Shaping a helical minibinder against a bacterial DUF4406 protein

How can a pair of helices grip a surface made largely of loops? The site on this target, a bacterial DUF4406 domain-containing protein, mixed exposed backbone groups with nonpolar side chains and scattered charges. A binder covering such a surface has to fit its shape while compensating for the water stripped from its polar groups.

Target sequence: MILVAGPYRSGTGDDPAKLRANVDSMNDVAVRLFRQGHLPVTGEALALPLIERAGSGTVGDAVFDEIFHPISSRLLSRCDAVLRVGGPSAGADEMVRQARAEGKLVFTALDDVPGPA

Starting binder sequence: QTEEQRVERLILLAGRQAAKDLARSPGASDERYDALQGRFISAHRRYKSGELSSDEARAELARIVS

Predicted starting complex, target first:
């Protein structure tokens, strides 16, 4: 299982179209990993539906902050590796630090990811 | 599975085991992770380019994880 980690809010000013573009970009990478035979995941795909159902009214509110990073951290603990993509992001860089601390592989290019078992 | 698929699986599994062992060591650092990760990426690229045979790739992985 490979976590695709990249910017979500970083550089967006919380513009919905820019947030969606960041999610789409990570999901495009995830589709390529799937077609190579990997199980790709993103923190956003898990977190955002839960945040909505928990009653978040706006990105970065208390409900958002309660769920977004902690659930992504729990998901990463179940992963074998991180593929770090896109531009600057403190959240994505924290996933890389956690992955290293937990003895996981960290890739920065899709072409560097070996094929699955 | 092809021999290429087997070697790539071995790179992934050996790389993961080496990252686990490093994470458990008292001397773990970002520099040591970068060095370890760079060695596995290099071995993978050299195998895919044909610079390393399957046997040479296996030997290289054994040296990295020893």
């Amino acid at each position: 299982m490979i976590l695709v980690a990249g910017p979500y809010r970083s550089g967006t000013g919380d513009d919905p179209a820019k947030l969606r573009a960041n999610v789409d970009s990570m999901n495009d990478v995830a589709v390529r990993l799937f077609r190579q035979g990997h199980l790709p995941v993103t923190g956003e795909a898990l977190a955002l539906p839960l945040i909505e159902r928990a009653g978040s009214g706006t990105v970065g509110d208390a409900v958002f902050d309660e769920i977004f990073h902690p659930i992504s951290s729990r998901l990463l603990s179940r992963c074998d590796a991180v593929l770090r993509v896109g531009g600057p992001s403190a959240g994505a860089d924290e996933m890389v630090r956690q992955a290293r601390a937990e003895g996981k592989l960290v890739f920065t290019a899709l072409d560097d990811v070996p094929g699955p078992a | 599975q092809t021999e290429e698929q087997r070697v790539e699986r071995l790179i992934l599994l050996a790389g993961r085991q080496a990252a686990k062992d490093l994470a458990r060591s008292p001397g773990a650092s970002d520099e040591r992770y970068d060095a370890l990760q760079g060695r596995f990426i290099s071995a993978h690229r050299r195998y895919k380019s044909g610079e390393l045979s399957s046997d040479e790739a296996r030997a290289e992985l054994a040296r990295i994880v020893s």

All structures and binding effects here were predicted from modelled interfaces, and none was measured. Each step made replacements in the current lead, the best design up to that point. The binder was 66 residues long, so any residue with a higher number belonged to the target.

The first step, Glu8→Arg/Ile11→Arg in the binder's first helix, was predicted to worsen binding greatly. Glu8 had made a hydrogen bond to the backbone of the target's Gly115, whereas arginine only rested against that residue. Position 11 touched Pro114 before and after. The lost bond and the added positive charge were both plausible causes, and the starting design remained the current lead.

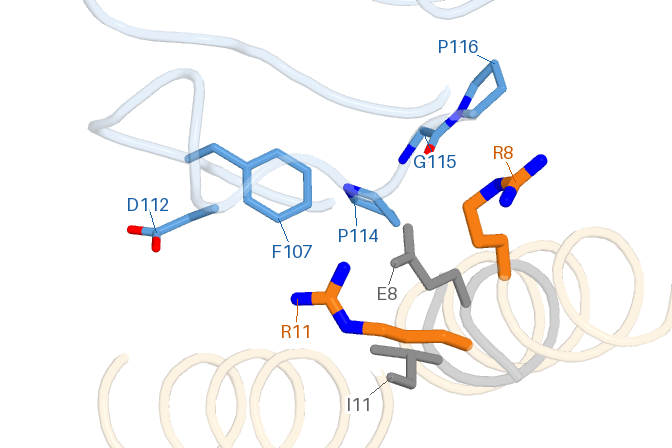
Glu8→Arg/Ile11→Arg near the target's Pro114 and Gly115, with old side chains in gray, new ones in orange and target residues in blue. Throughout, dashed lines are the polar contacts of just the one model drawn; the text follows the consensus of the predictions, so the two can differ.

With Tyr33→His, in the second helix, the modelled interaction gained strength over the current lead. Tyrosine had lain against the target's Arg100 and hydrogen-bonded to its backbone. Histidine still touched Arg100, but bonded to the backbone of Lys104 and also met Val106. The smaller ring seemed to suit the approach to the target's strand, where the binder's Gln37 and Ile41 now reached Leu105 and Phe107, respectively. His33 was carried forward.

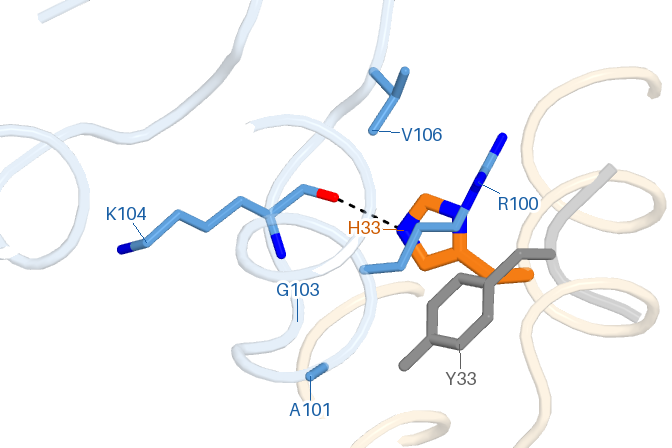
Tyr33→His beside the target's Arg100, Lys104 and Val106.

According to the prediction, the Leu12→Tyr/His44→Phe variant bound far worse than the current lead. On the first helix, Leu12 had touched the target's Pro114 and Pro116. Tyrosine kept Pro114, traded Pro116 for Leu105 and bonded to the Asp80 backbone. On the second helix, phenylalanine could not maintain the hydrogen bond from His44 to the Asp112 backbone. The new contacts evidently did not repay the losses, and neither replacement was kept.

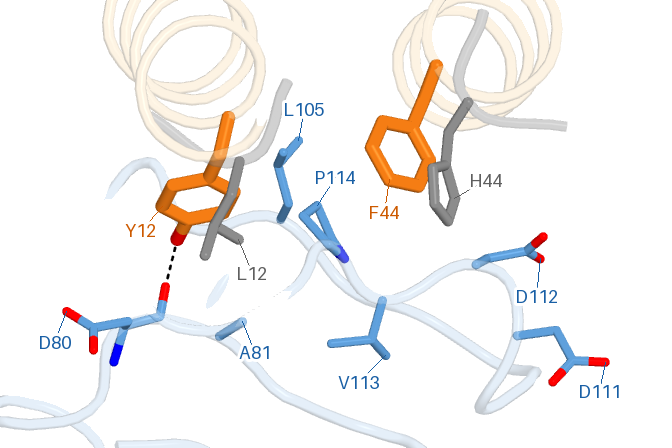
Leu12→Tyr/His44→Phe with the target's Asp80, Leu105, Asp112 and Pro114.

Per the model, Arg16→Lys/Gln37→Asn boosted affinity. Lysine, on the first helix, preserved the salt bridge to the target's Asp80. It gave up arginine's contacts with Gly103 and Leu105, but also avoided a close approach to the like-charged Lys104. On the second helix, the shorter Asn37 retained the hydrogen bond to the Val106 backbone and leaned on Val106 instead of Leu105. Reduced repulsion or a neater amide fit could have accounted for the gain, and both replacements entered the current lead.

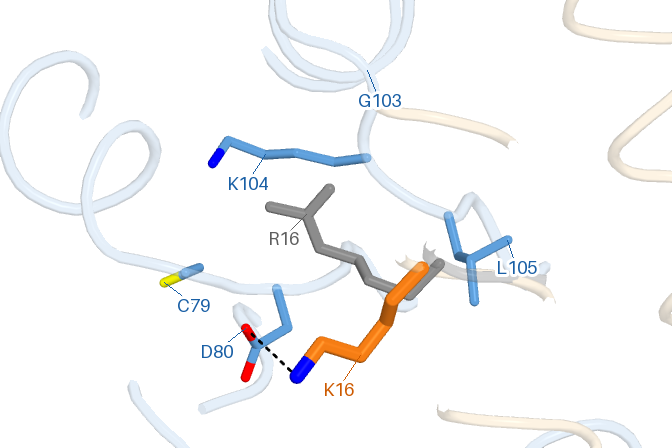
Arg16→Lys near the target's Asp80, Gly103 and Lys104.

Following Asp34→Phe, in the second helix, predicted binding was essentially unaltered. The aspartate had formed a salt bridge with the target's Arg100, which phenylalanine hardly reached. A new hydrogen bond from the binder's His33 to Arg100 may have compensated, or the bridge may have been worth little, as is common when water competes for the charges. Asp34 stayed.

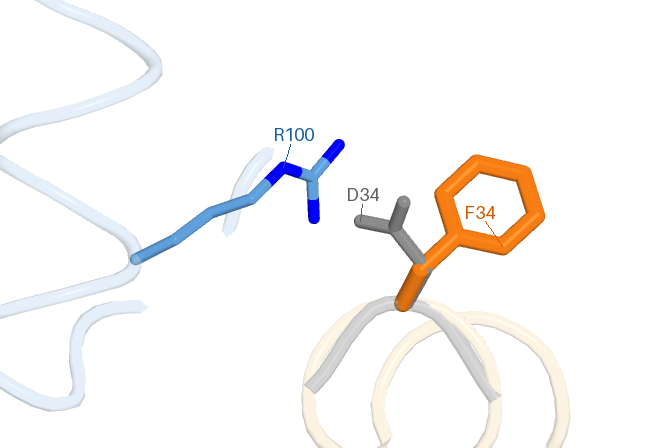
Asp34→Phe opposite the target's Arg100.

Once His44→Phe was introduced alone, the computed interaction weakened. Phenylalanine still touched the target's Asp112 and Pro114 and added Val113, while the binder's Phe40 picked up nonpolar contacts nearby. The hydrogen bond to the Asp112 backbone again disappeared, however, suggesting that histidine's polar ring offered more than extra greasy surface did. His44 was retained.

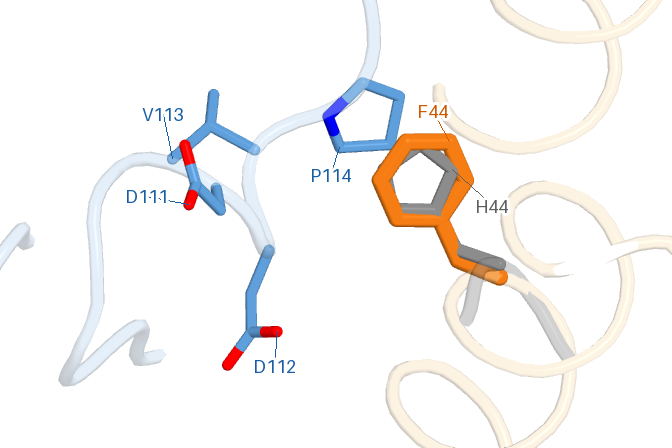
His44→Phe alongside the target's Asp112, Val113 and Pro114.

The next step, Glu8→Leu, was expected to worsen binding sharply. Glutamate had touched the target's Pro114 and bonded to the Gly115 backbone, while leucine merely touched Gly115. The bond between the binder's His33 and the Lys104 backbone was also lost. A carboxylate can accept a hydrogen bond from a backbone amide and a hydrocarbon cannot, which probably explained part of the drop. The current lead stood.

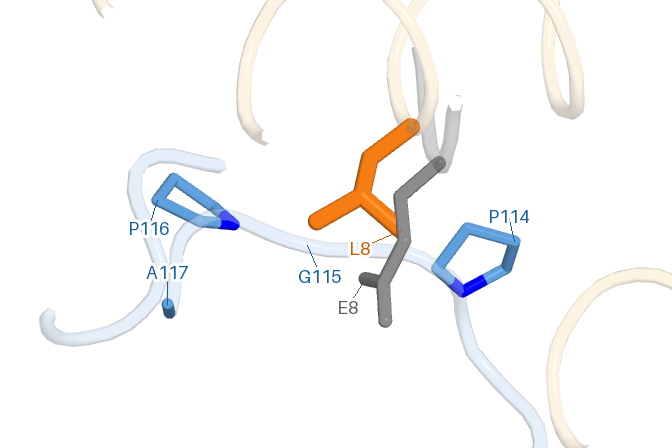
Glu8→Leu by the target's Pro114, Gly115 and Pro116.

The modelled interaction of the His33→Ser variant lost strength against the current lead. Serine remained in contact with the target's Arg100 but made no bond to the Lys104 backbone. Although its hydroxyl can form hydrogen bonds, the side chain was presumably too short to span this gap. His33 stayed in place.

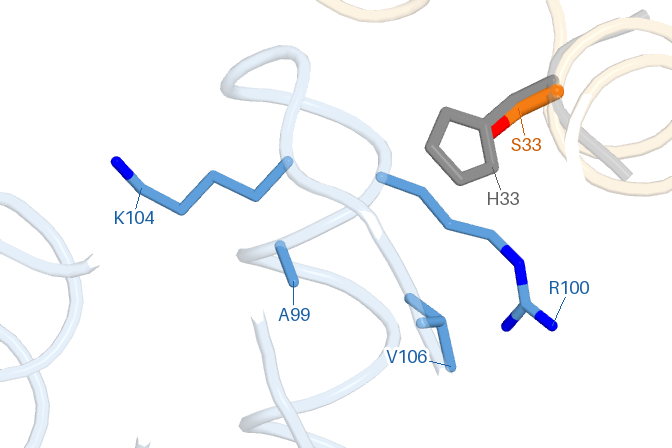
His33→Ser with the target's Arg100, Lys104 and Val106.

In the prediction, the Lys16→Ala/Asn37→Gln variant bound much worse than the current lead. Alanine touched the target's Leu105 but forfeited the salt bridge to Asp80. Glutamine, the original residue at position 37, still bonded to the Val106 backbone. The missing charge pair was therefore the likelier cause, though the paired changes left this unproven. Both were set aside.

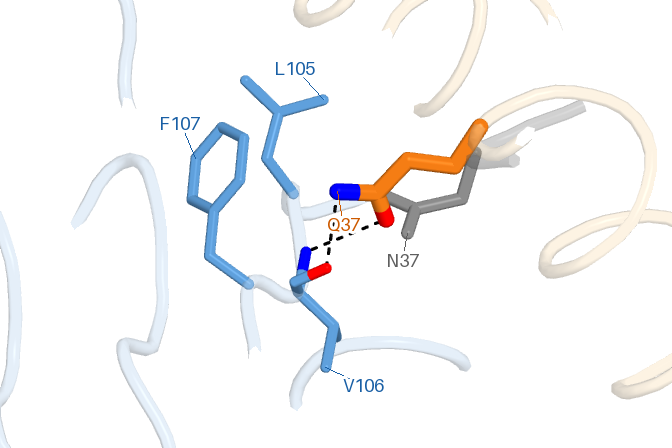
Asn37→Gln against the target's Leu105, Val106 and Phe107.

Glu8→Ile, by the model's estimate, lowered affinity substantially. Isoleucine lay against the target's Pro114 and Gly115 without glutamate's backbone hydrogen bond. The binder also shifted on the target, and its Arg9, Ile11 and Lys20 lost contacts. As with leucine, nonpolar contact seemed a poor substitute for the bond, so Glu8 remained.

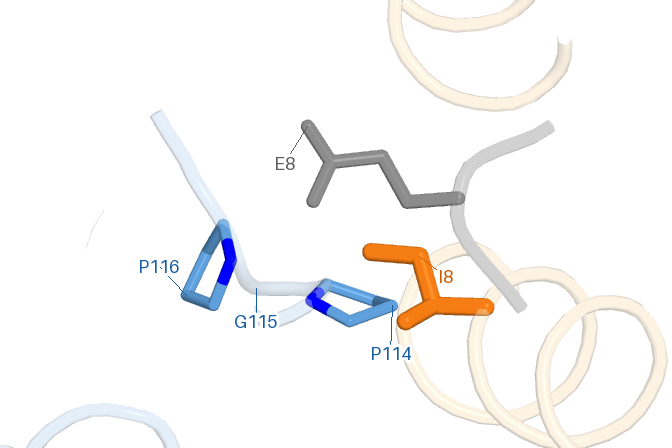
Glu8→Ile next to the target's Pro114, Gly115 and Pro116.

After His33→Val, computed binding was reduced. Valine preserved the contact with the target's Arg100, but its side chain had no way to bond to the Lys104 backbone. Together with the serine result, this suggested that position 33 benefited from both reach and polarity. The replacement was dropped.

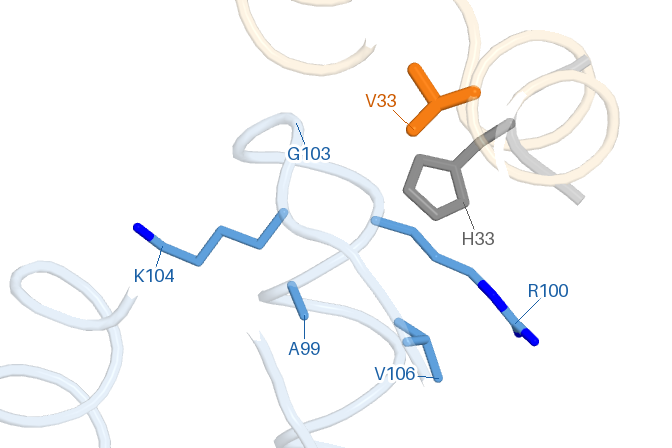
His33→Val near the target's Arg100, Lys104 and Val106.

When Asp30→Lys was introduced in the second helix, the predicted interaction persisted at about the same strength. Both side chains rested against the target's Arg100, although lysine brought a like charge close to it. The contacts did not explain why this carried no clear penalty. The current lead kept Asp30.

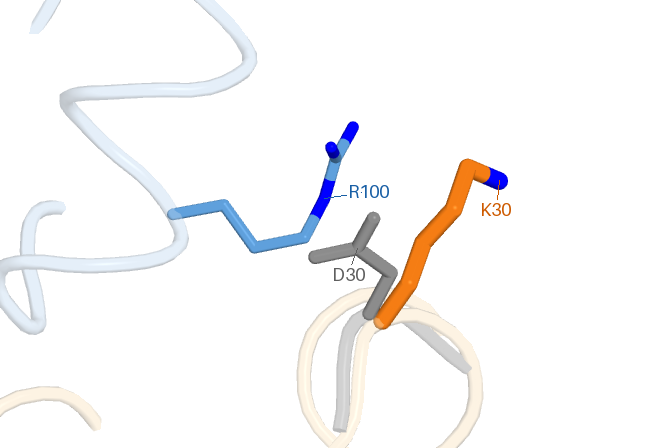
Asp30→Lys beside the target's Arg100.

Next came Glu8→Ser/Asp30→Tyr, which was predicted to worsen binding. Serine only grazed the target's Pro114 and Gly115 and lacked the backbone hydrogen bond, while tyrosine lay against Arg100 as aspartate had. Given the earlier tolerance at position 30, shortening residue 8 was the more probable cause. Neither change was adopted.

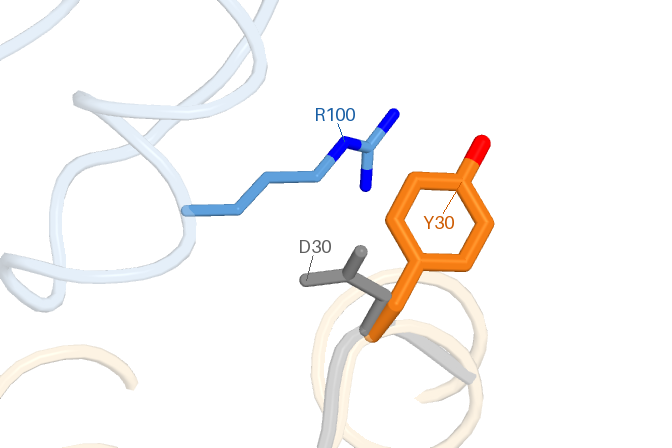
Asp30→Tyr facing the target's Arg100.

With Gly15→Ala/Ala19→Ile, both in the first helix, the modelled interaction grew stronger than that of the current lead. Glycine had scarcely met the target's Leu105, and alanine now settled against it. Isoleucine extended position 19 from Gly103 alone to Lys104 and Leu105 as well, and the binder's Lys16 also touched Leu105. Fuller burial of that leucine, perhaps aided by alanine's preference for helices, apparently outweighed a lost backbone hydrogen bond between the binder's Lys20 and the target's Gly103. The pair was carried forward.

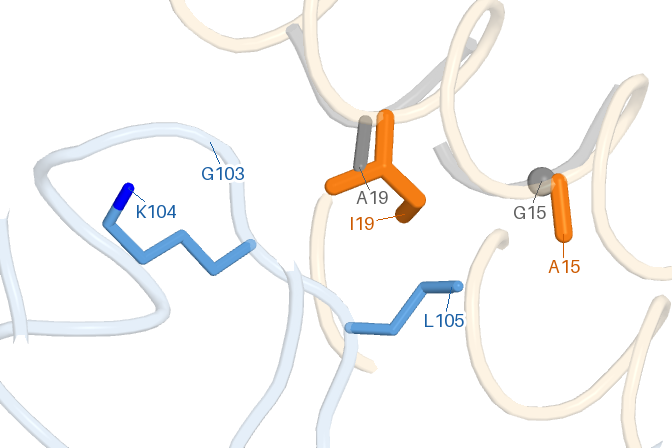
Gly15→Ala/Ala19→Ile with the target's Gly103, Lys104 and Leu105.

The Ala15→Gln/Lys16→Arg variant was computed to bind less well than the current lead. Glutamine reached the target's Phe107 in addition to Leu105, but arginine touched Asp80 without lysine's salt bridge or its Leu105 contact. Since arginine had formed that bridge in earlier designs, its bulkier neighbor may have contributed to the loss. The current lead was unchanged.

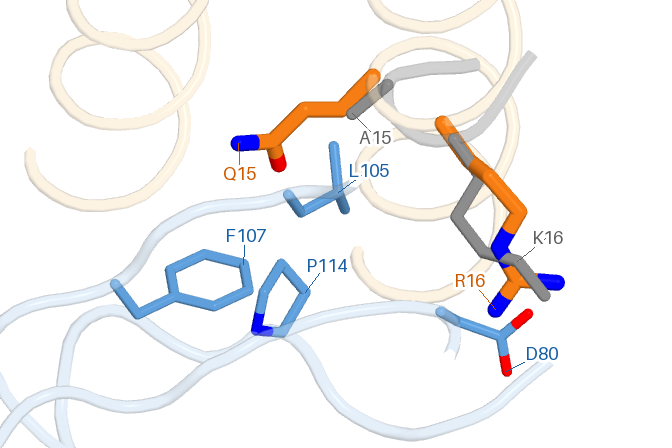
Ala15→Gln/Lys16→Arg among the target's Asp80, Leu105 and Phe107.

Per the model, Glu8→Thr/Asn37→Leu lowered affinity. Threonine touched the target's Pro114 and Gly115, and leucine met Phe107 instead of Val106, but the hydrogen bonds to the Gly115 and Val106 backbones were both gone. New bonds from the binder's His33 and Lys48 seemingly fell short of making up the difference, and the pair was not kept.

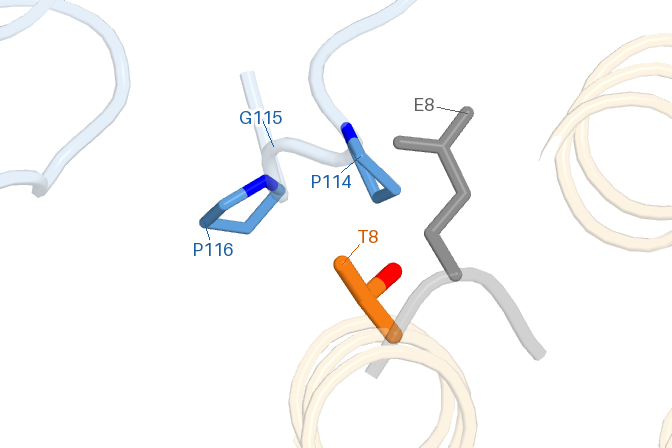
Glu8→Thr near the target's Pro114, Gly115 and Pro116.

The best design overall carried Gly15→Ala/Arg16→Lys/Ala19→Ile/Tyr33→His/Gln37→Asn. Its interface was modelled with confidence, and it was predicted to bind far better than the starting design.

Final binder sequence: QTEEQRVERLILLAAKQAIKDLARSPGASDERHDALNGRFISAHRRYKSGELSSDEARAELARIVS

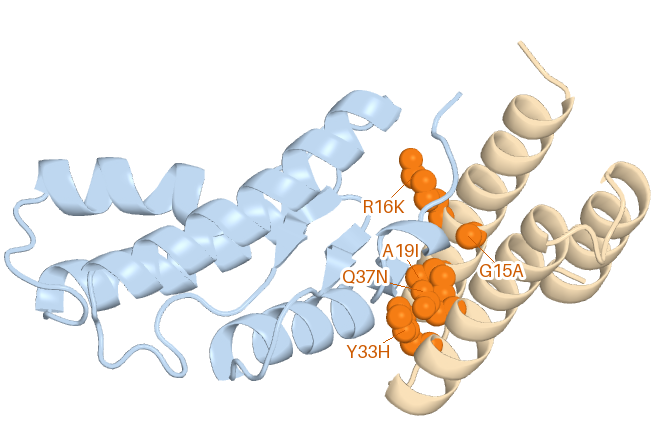
The whole final complex, with the target in pale blue, the binder in pale orange and side chains that differ from the start as orange spheres.

For this target, the predictions favored polar side chains of the right length to meet exposed backbone: the binder's Glu8 to Gly115, His33 to Lys104, Asn37 to Val106 and His44 to Asp112. They also favored Lys16 opposite the target's Asp80, and nonpolar Ala15 and Ile19 around Leu105, although these three and Asn37 were only tested in pairs. Leu12 against Pro114, Ile41 against Phe107 and a salt bridge from Arg45 to Asp112 rounded out the modelled interface, while positions 30 and 34 tolerated the single replacements tried. The predictions argued against replacing Glu8, giving up the salt bridge at position 16, shrinking His33, or trading these side-chain bonds to the target's backbone for nonpolar bulk.